# Side-chain replacements in a nanobody designed against thioredoxin

The surface of thioredoxin covered by this nanobody had an acidic helix and loop near the N-terminus on one side, part of the C-terminal helix on the other, and a largely hydrophobic patch of helix and strand residues between them. All structures and binding outcomes described here were computed, and none was measured in an experiment.

Target sequence: MATIDVTEDTFEQTVTTDGIVIVDAWASWCGPCRAFAPTFEKASENHTDVVFAKLDTEANQGLSAALQIQSIPTLMIFREGILVYREAGALPAAALEDLIGQVKGLDMEDVKRQVAEQNNNN

Starting nanobody: QWQLVESGGGLVQAGGSLRLSCTASGFTSDIVSMGWYRQTAGNEREWVAFIINNIIPIYADSVKGRFTISRDNAKNTVYLQMNSLKPEDTAVYYCAARRAGRRELSWGQGTPVTVSS

The two are predicted to dock like this:
């Protein structure tokens, strides 16, 4: 399964599925983004149970602003619709694989409980 | 019983404003996004705006700059502030929510909005 493109019109339904979605926010003028792209694509081939989505920040400037993307590449990971990881910067392949493993290992009942407590206390 | 309850619809002149609200009642701890769709006669529902994880607002191109979505987490309520309304914004507006791990949206009953010229 290769990577998919995500746009503002498809973002919510893409990232709120019942699985894991990894979003790579990029632009064609961004050298580090181009250098990271093969690593991201390779990971998508190794994890066919995970959705790998690319967000072109030039084509989706409003969404990029709403996500508060200030530098690229930025990697975001959603599990069961919950944003569980967000960092700027590219990752080496080994670090990306380790990160995916950590996300797969999350105790989602605990994560959901923590989210519910934050929602009720705010 | 889990429900979405909408309010705030009505009749308004073009250029005017309305504020829609939608409250999720019952056991709602796992809602990961809430927002709005709208439907005109003879057409499928189209998305308008969503807020993801209470922090990421997204908007359809047709409403950007005019509509603002926000959420009051203490009340499990989402608001849609609709400014600079146009006749083409006339529709039934539906609140929708997605729960973690669920494929389907949950829907409210709909609230009609009519924008007169």
């Amino acid at each position: 399964m290769a990577t998919i493109d995500v746009t503002e019109d498809t973002f919510e339904q893409t990232v709120t599925t019942d699985g894991i979605v990894i979003v790579d926010a990029w632009a064609s003028w961004c050298g580090p983004c181009r250098a990271f792209a093969p690593t991201f694509e390779k990971a998508s081939e190794n994890h066919t149970d995970v959705v790998f989505a690319k967000l072109d920040t030039e084509a989706n400037q409003g969404l990029s602003a709403a996500l508060q993307i200030q530098s690229i590449p930025t990697l975001m990971i959603f599990r069961e619709g919950i944003l569980v990881y967000r960092e700027a910067g590219a990752l080496p392949a080994a670090a990306l694989e380790d990160l995916i493993g950590q996300v797969k290992g999350l105790d989602m009942e605990d994560v959901k409980r923590q989210v519910a407590e934050q929602n009720n206390n705010n | 019983q889990w429900q979405l309850v909408e309010s705030g619809g009505g009749l308004v002149q073009a250029g005017g404003s309305l504020r829609l609200s939608c409250t999720a009642s019952g056991f709602t701890s796992d809602i990961v996004s809430m927002g709005w769709y709208r439907q005109t006669a003879g057409n499928e529902r189209e998305w308008v705006a969503f807020i993801i994880n209470n922090i990421i607002p997204i908007y359809a191109d047709s409403v950007k700059g005019r509509f603002t979505i926000s959420r009051d987490n203490a009340k499990n309520t989402v608001y849609l502030q609709m400014n600079s309304l146009k006749p083409e914004d006339t529709a039934v507006y539906y609140c929708a929510a997605r729960r973690a791990g669920r494929r389907e949206l949950s829907w409210g009953q709909g609230t009609p909005v009519t924008v007169s010229s």

Residues are numbered sequentially along each chain, without an antibody numbering scheme. In the starting model, binder S33, F50, I52, I58 and R98 gathered around target E12. Binder N53, in CDR2, hydrogen-bonded to the target backbone, and framework K64 formed a salt bridge with target E8. Each design was built on the running best and compared with it, beginning with the starting nanobody.

## Design 1: N53I/Y59I/A100Y

The N53I/Y59I/A100Y variant was predicted to bind the target less well, and was dropped. Binder N53 had hydrogen-bonded to the backbone of target G81 and L83, Y59 had grazed target E8, and A100 had rested against target E80 and K112. The variant could not be placed reliably. Isoleucine has no side-chain group for hydrogen bonding, and tyrosine needs much more room than alanine, but neither effect was isolated.

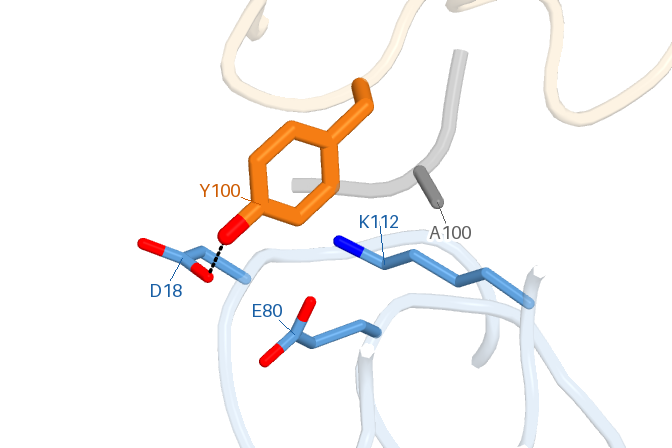
A100Y is shown with target D18, E80 and K112, the old side chain in gray, the new one in orange and the target residues in blue. The close-ups each come from a single predicted structure, whose polar contacts are dashed; some don't hold up in repeat predictions, and the text doesn't count them.

## Design 2: I58Y

One change was made to the binder, I58Y, and the predicted outcome was a decline in binding. This CDR2 isoleucine had lain against target E12. No dependable arrangement emerged for the variant, so crowding by the larger, more rigid ring is only an inference. Isoleucine stayed.

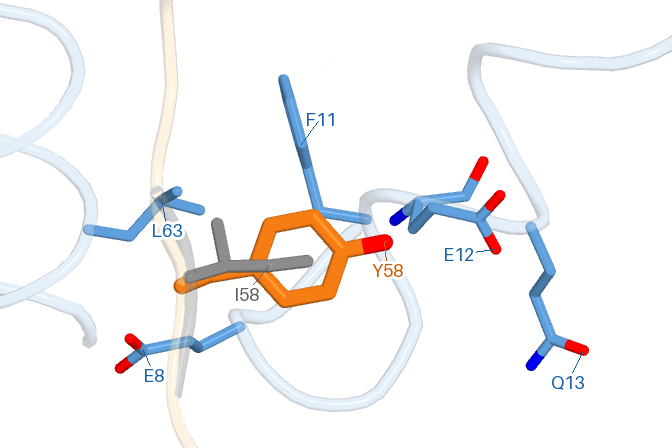
I58Y is laid onto the earlier design's pose, among target E8, F11, E12, Q13 and L63.

## Design 3: S29I

S29I, compared with the running best, was predicted to reduce affinity and was not kept. The serine, in CDR1, had sat against A116 on the target's C-terminal helix. The variant's position on the target was uncertain. Although alanine might seem a natural partner for isoleucine, a bulkier side chain may have fitted poorly against this helix.

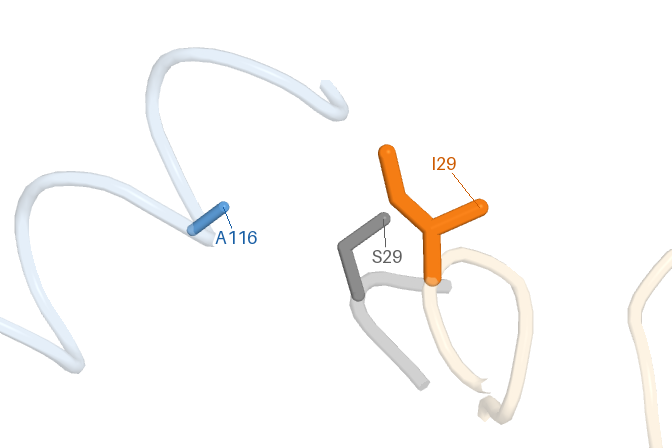
S29I is shown beside target A116.

## Design 4: L105Y

When L105Y was introduced into the running best, modelled binding improved greatly. The CDR3 leucine had made no lasting contact, whereas tyrosine lay against target E12 and hydrogen-bonded to it. Its longer reach and hydroxyl donor suit a carboxylate, which probably explains the gain. Elsewhere, binder R98 added a hydrogen bond to the backbone of target T16, and binder D61 no longer sat close to the like charge of target E8. This design became the running best.

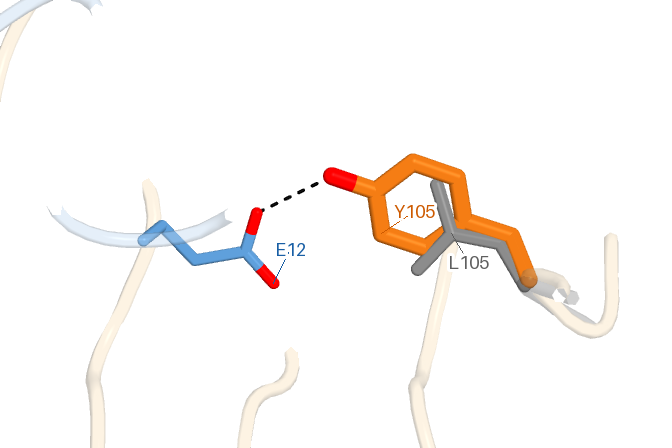
L105Y is shown beside target E12.

## Design 5: I52W

The I52W variant was predicted to bind far worse, and was set aside. Binder I52, in CDR2, had fitted against target F11 and E12 in the middle of the site. No convincing complex was found with tryptophan. A plausible reading is that the space suited an aliphatic side chain and could not take an indole ring.

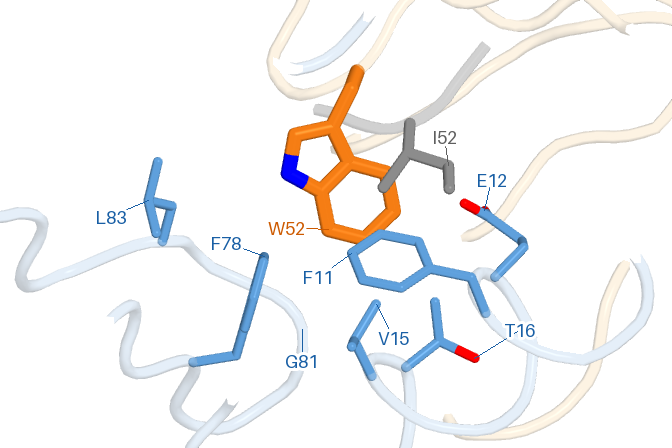
I52W is shown among target F11, E12, V15, T16, F78, G81 and L83.

## Design 6: V32L/I56W/R103I

The binder received V32L/I56W/R103I, and the computed outcome was a steep decline in binding. Binder V32 had contacted target T16, G81 and I82, I56 had covered target A66 and L67, and R103 had formed a salt bridge with target D18. The variant had no trustworthy placement. Enlarging the two hydrophobic residues or removing the charge could each have been costly, and none of the replacements was kept.

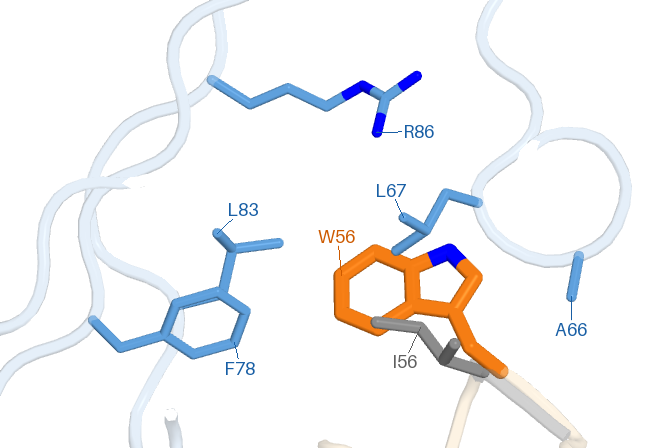
I56W is laid onto the earlier design's pose, near target A66, L67, F78, L83 and R86.

## Design 7: G101R

G101R was predicted to reduce affinity sharply relative to the running best, so glycine remained. Binder G101, in CDR3, had made a backbone-to-backbone hydrogen bond with target E80. Arginine might appear to suit that acidic neighbor, but the variant's binding geometry was unresolved. The close approach of the backbones may have depended on glycine's small size or conformational freedom.

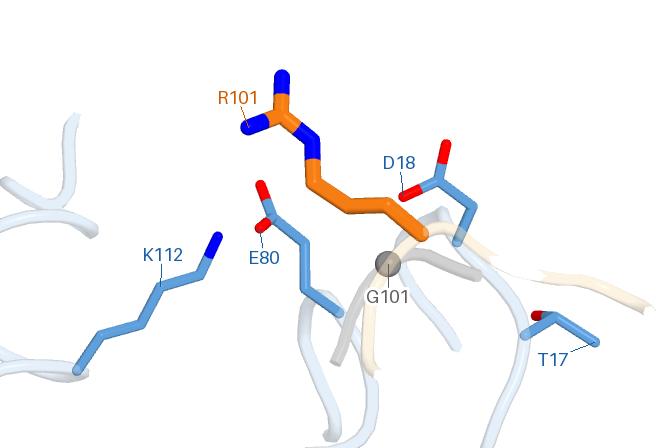
G101R is shown with target T17, D18, E80 and K112.

## Design 8: R102N

With R102N introduced into the running best, predicted binding declined. Both arginine and asparagine at this CDR3 position only brushed target T16, and binder A100 even gained contact with target K112. The contacts did not explain the result, although losing a positive charge near an acidic surface may have mattered. Arginine was retained.

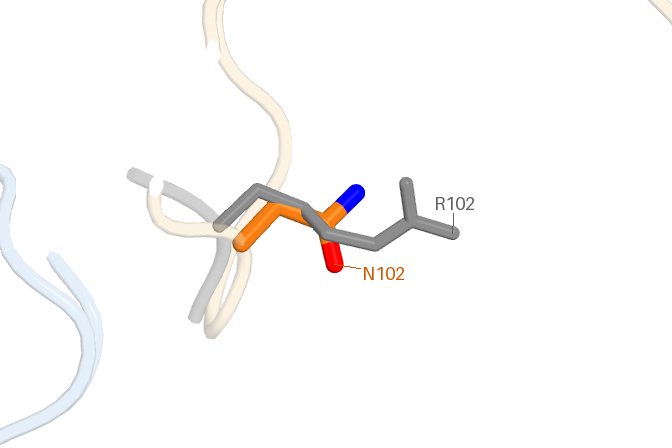
R102N is shown with no target residue close enough to be drawn.

## Design 9: S29W/N53T/Y59R

The S29W/N53T/Y59R variant was expected to bind much more weakly, and was discarded. Binder S29 had met target A116, N53 had bonded to the backbone of target G81 and L83, and Y59 had skimmed target E8. The new contacts could not be assigned with confidence. Tryptophan may have been too large, or threonine too short to reach the backbone, but the three effects were inseparable.

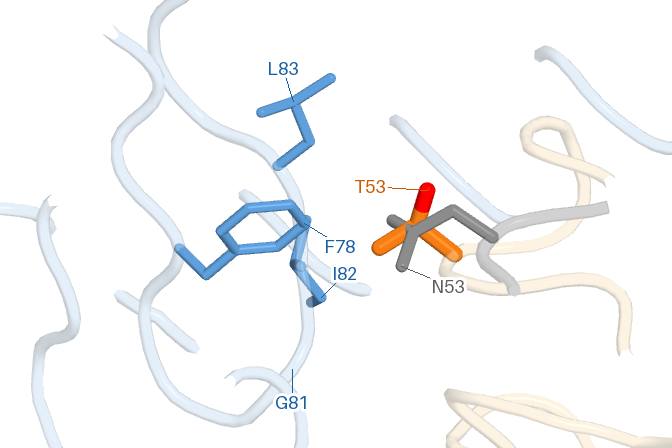
N53T is shown with target F78, G81, I82 and L83.

## Design 10: I55E

A single replacement, I55E, was made, and the predicted outcome was an improvement in binding. The CDR2 isoleucine had no persistent partner, and glutamate made only glancing contact with target A66 and L83. Farther away, binder framework Y37 gained a hydrogen bond to target Q13. A polar residue may have suited this peripheral position or shifted the binder's seating, though its own contacts explained little. I55E joined L105Y in the running best.

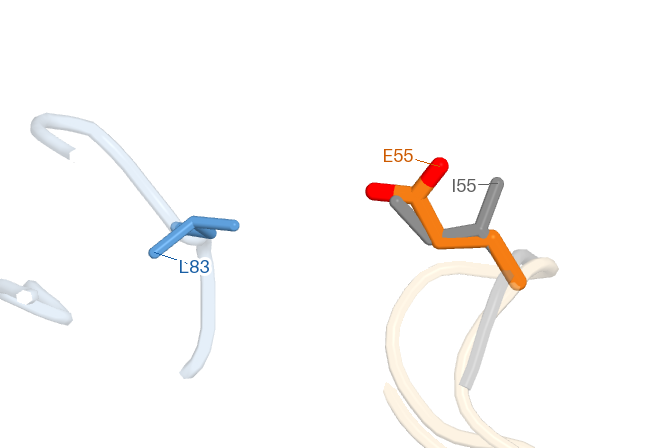
I55E is shown beside target L83.

## Design 11: S29I

S29I, now compared with a running best that carried I55E/L105Y, was predicted to reduce affinity greatly. Serine had rested against target A116, while isoleucine scarcely met it. The larger side chain thus made poorer contact, perhaps because it held CDR1 away from the helix. As in design 3, serine was kept.

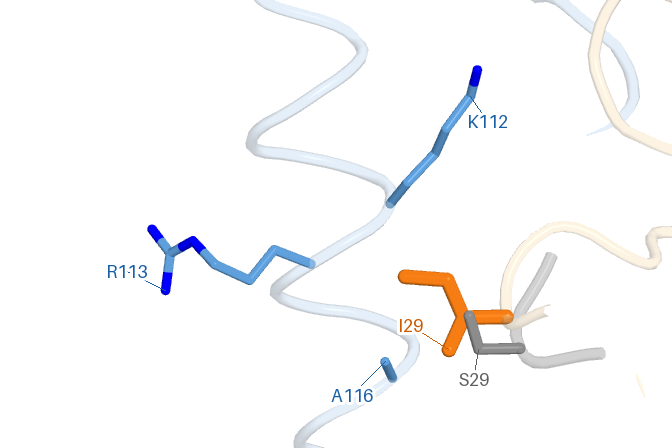
S29I is shown with target K112, R113 and A116.

## Design 12: V32N/R103N/Y105S

When V32N/R103N/Y105S was introduced, computed binding fell steeply, and the running best stood. Binder V32 had nestled against target T16, G81 and I82, R103 had paired with target D18, and Y105 had hydrogen-bonded to target E12. No reliable complex was obtained. Each replacement removed a likely asset: hydrophobic character at 32, charge at 103 and reach at 105. Their shares of the loss were unknown.

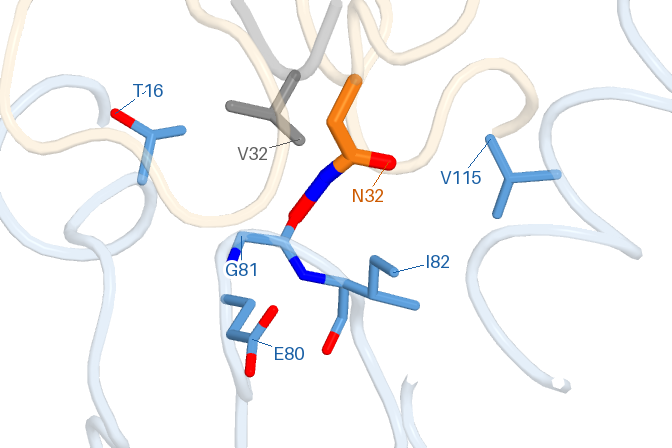
V32N is shown among target T16, E80, G81, I82 and V115.

## Design 13: N54G/P57K/R98K

The N54G/P57K/R98K variant was predicted to bind the target better. In CDR2, glycine gave up the faint contact of binder N54 with target N119, and K57 touched target A66 more lightly than proline had. In CDR3, K98 preserved arginine's packing and hydrogen bonds with target T16 but lost the salt bridge to target E12.

Meanwhile, binder N53 gained contact with target I82, and binder K75 with target N119. Since the replaced residues themselves lost contacts, the benefit may have come from a more flexible CDR2 letting the binder settle differently. No single replacement could be credited, and all three were carried forward.

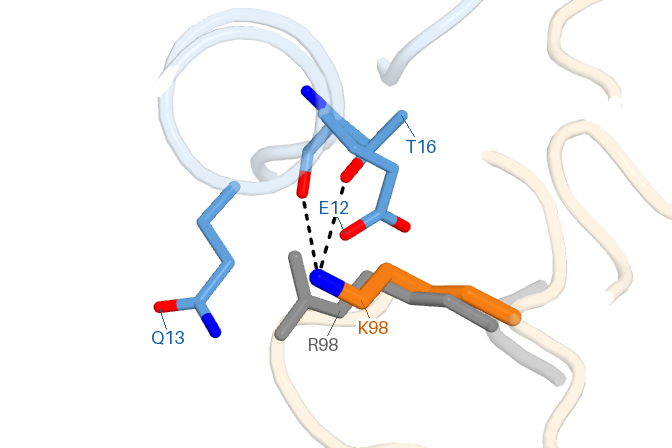
R98K is shown with target E12, Q13 and T16.

## Design 14: A100V/R102F/R103T

CDR3 was changed by A100V/R102F/R103T, and the modelled outcome was a decline in binding. Binder V100 kept alanine's contacts with target I82 and K112 and added target E80. F102, like arginine, only grazed target T16 and T17. T103 lay against target T17 and D18 but could not replace the salt bridge to D18.

Binder N53, K75 and K98 also lost their packing against target I82, N119 and T16, respectively. Removing two arginines beside an acidic loop was a plausible cause, though not an isolated one. The design was dropped.

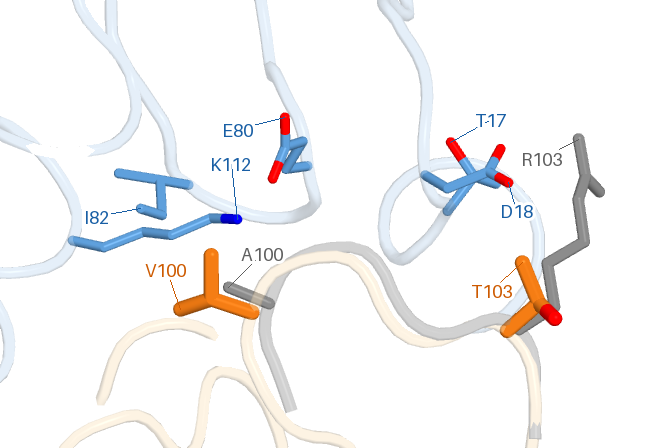
A100V and R103T are shown with target T17, D18, E80, I82 and K112.

## Design 15: S29F/F50H/G101K

S29F/F50H/G101K, compared with the running best, was predicted to weaken affinity severely and was not adopted. Binder F29 still met target A116, and H50 still met target E12. K101 lay against target E80 without glycine's backbone hydrogen bond, and brought its charge close to target K112. Binder Y37, I56 and K75 lost their respective interactions with target Q13, A66 and N119. Repulsion and the missing backbone bond would fit the G101R result, but the other replacements may have contributed.

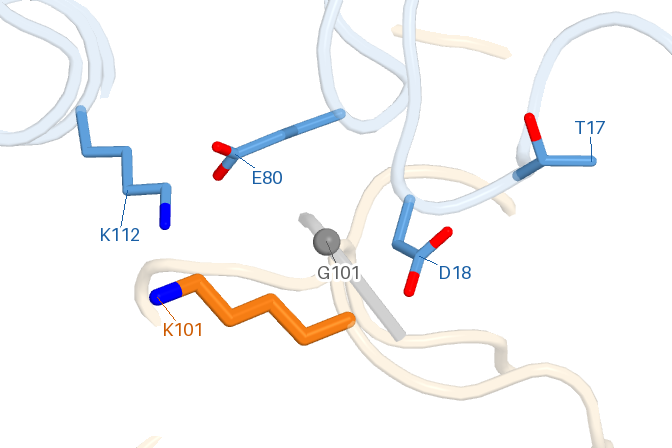
G101K is shown with target T17, D18, E80 and K112.

## Design 16: S33Q/I58L/A100S

When S33Q/I58L/A100S was introduced into the running best, predicted binding dropped sharply. Binder S33 had hydrogen-bonded to target E12, I58 by then rested against target E8, and A100 contacted target I82 and K112. The variant's placement was too uncertain to interpret. Glutamine may have been too long for the crowded surroundings of target E12, although it was never tried alone. None of the three was kept.

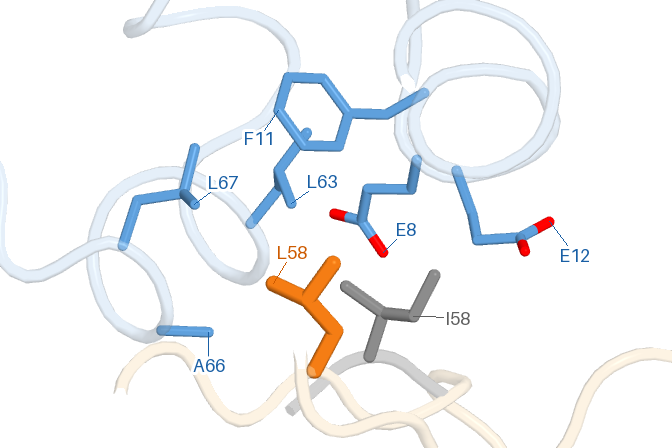
I58L is shown among target E8, F11, E12, L63, A66 and L67.

## Design 17: F50Y/Y59L/R102Y

The F50Y/Y59L/R102Y variant was computed to bind worse, and the running best was unchanged. Binder Y50 maintained phenylalanine's contact with target E12, and Y102 stayed at the fringe of target T16 and T17. Binder Y59 had by then acquired a backbone hydrogen bond to target E8, which L59 only brushed.

Binder I58 and N73 gained contacts with target L63 and N122, respectively, while binder Y37, I56 and K75 lost the same interactions as in design 15. The pattern suggested a less favorable seating that could not be traced to one replacement.

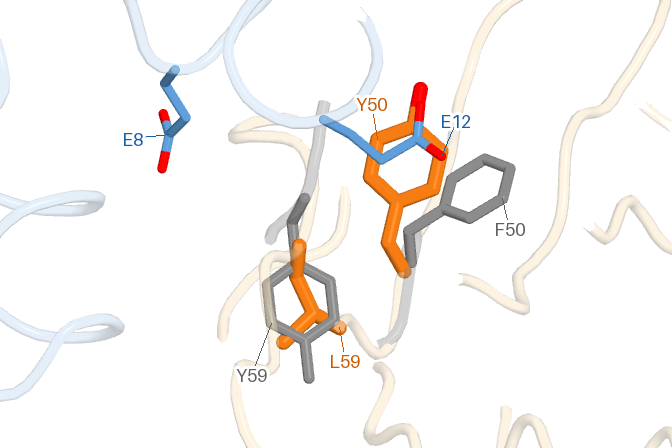
F50Y and Y59L are shown with target E8 and E12.

## Design 18: I52Y

The binder was given I52Y, and the predicted outcome was a large decline in binding. Isoleucine had still been tucked against target F11 and E12, and the tyrosine variant could not be positioned with any certainty. Together with I52W, this suggested too little room for a large aromatic ring. Isoleucine was retained.

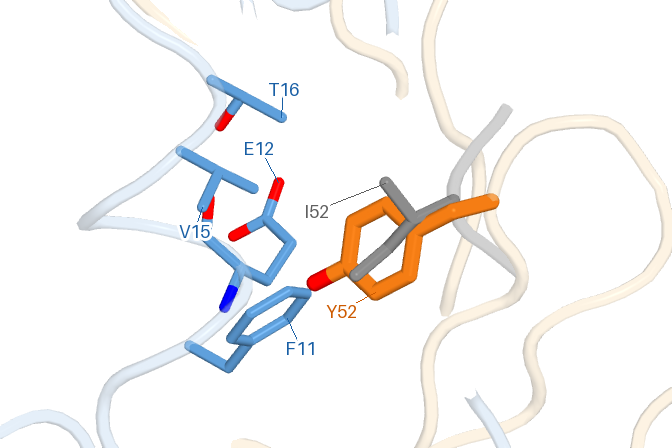
I52Y is laid onto the earlier design's pose, beside target F11, E12, V15 and T16.

## The overall best: N54G/I55E/P57K/R98K/L105Y

Design 13 ranked highest in the series. It was predicted to bind far better than the starting nanobody, and its interface was modelled with confidence.

Final sequence: QWQLVESGGGLVQAGGSLRLSCTASGFTSDIVSMGWYRQTAGNEREWVAFIINGEIKIYADSVKGRFTISRDNAKNTVYLQMNSLKPEDTAVYYCAAKRAGRREYSWGQGTPVTVSS

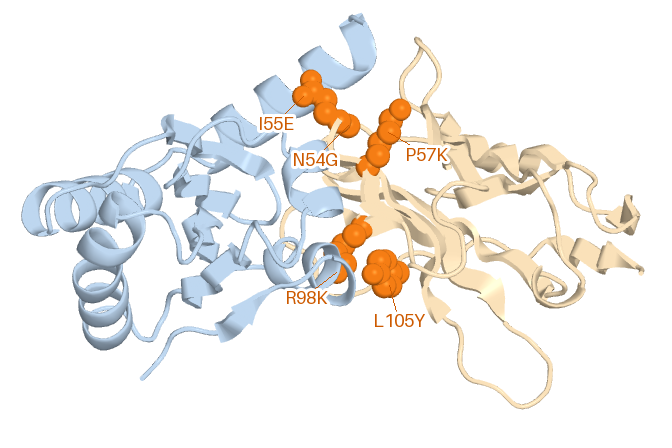
The whole final complex is shown with the target in pale blue, the binder in pale orange and the side chains that differ from the start as orange spheres.

## What this target wants from a binder

The predictions favored hydrogen-bond donors and close packing around target E12, supplied by binder S33, F50, I52 and Y105. Tyrosine at 105 gave the clearest gain from a single replacement. Along the same helix, binder Y37 bonded to target Q13, while binder W47, I58, Y59 and K64 engaged target E8. On the following loop, binder K98 hydrogen-bonded to target T16 and binder R103 paired with target D18, so long, basic side chains appeared to suit both positions.

Across the rest of the site, the favored design used compact hydrophobic residues: binder V32 and A100 against target I82, and binder I56 against target A66 and L67. It held the target backbone through asparagine at binder position 53 and glycine at 101. At the binder's margins, the predictions preferred serine at 29, glutamate over isoleucine at 55, and arginine at 102.

The predictions argued most directly against large aromatics at binder position 52, tyrosine at 58, added bulk at 29, and a long basic residue at 101, where target K112 lay close by. Support for keeping binder V32, S33, F50, N53, I56, Y59, A100 and R103 was less direct, because they were replaced only in combination. Overall, the models favored adding a polar contact from a previously unengaged position over enlarging side chains that already fitted against the target.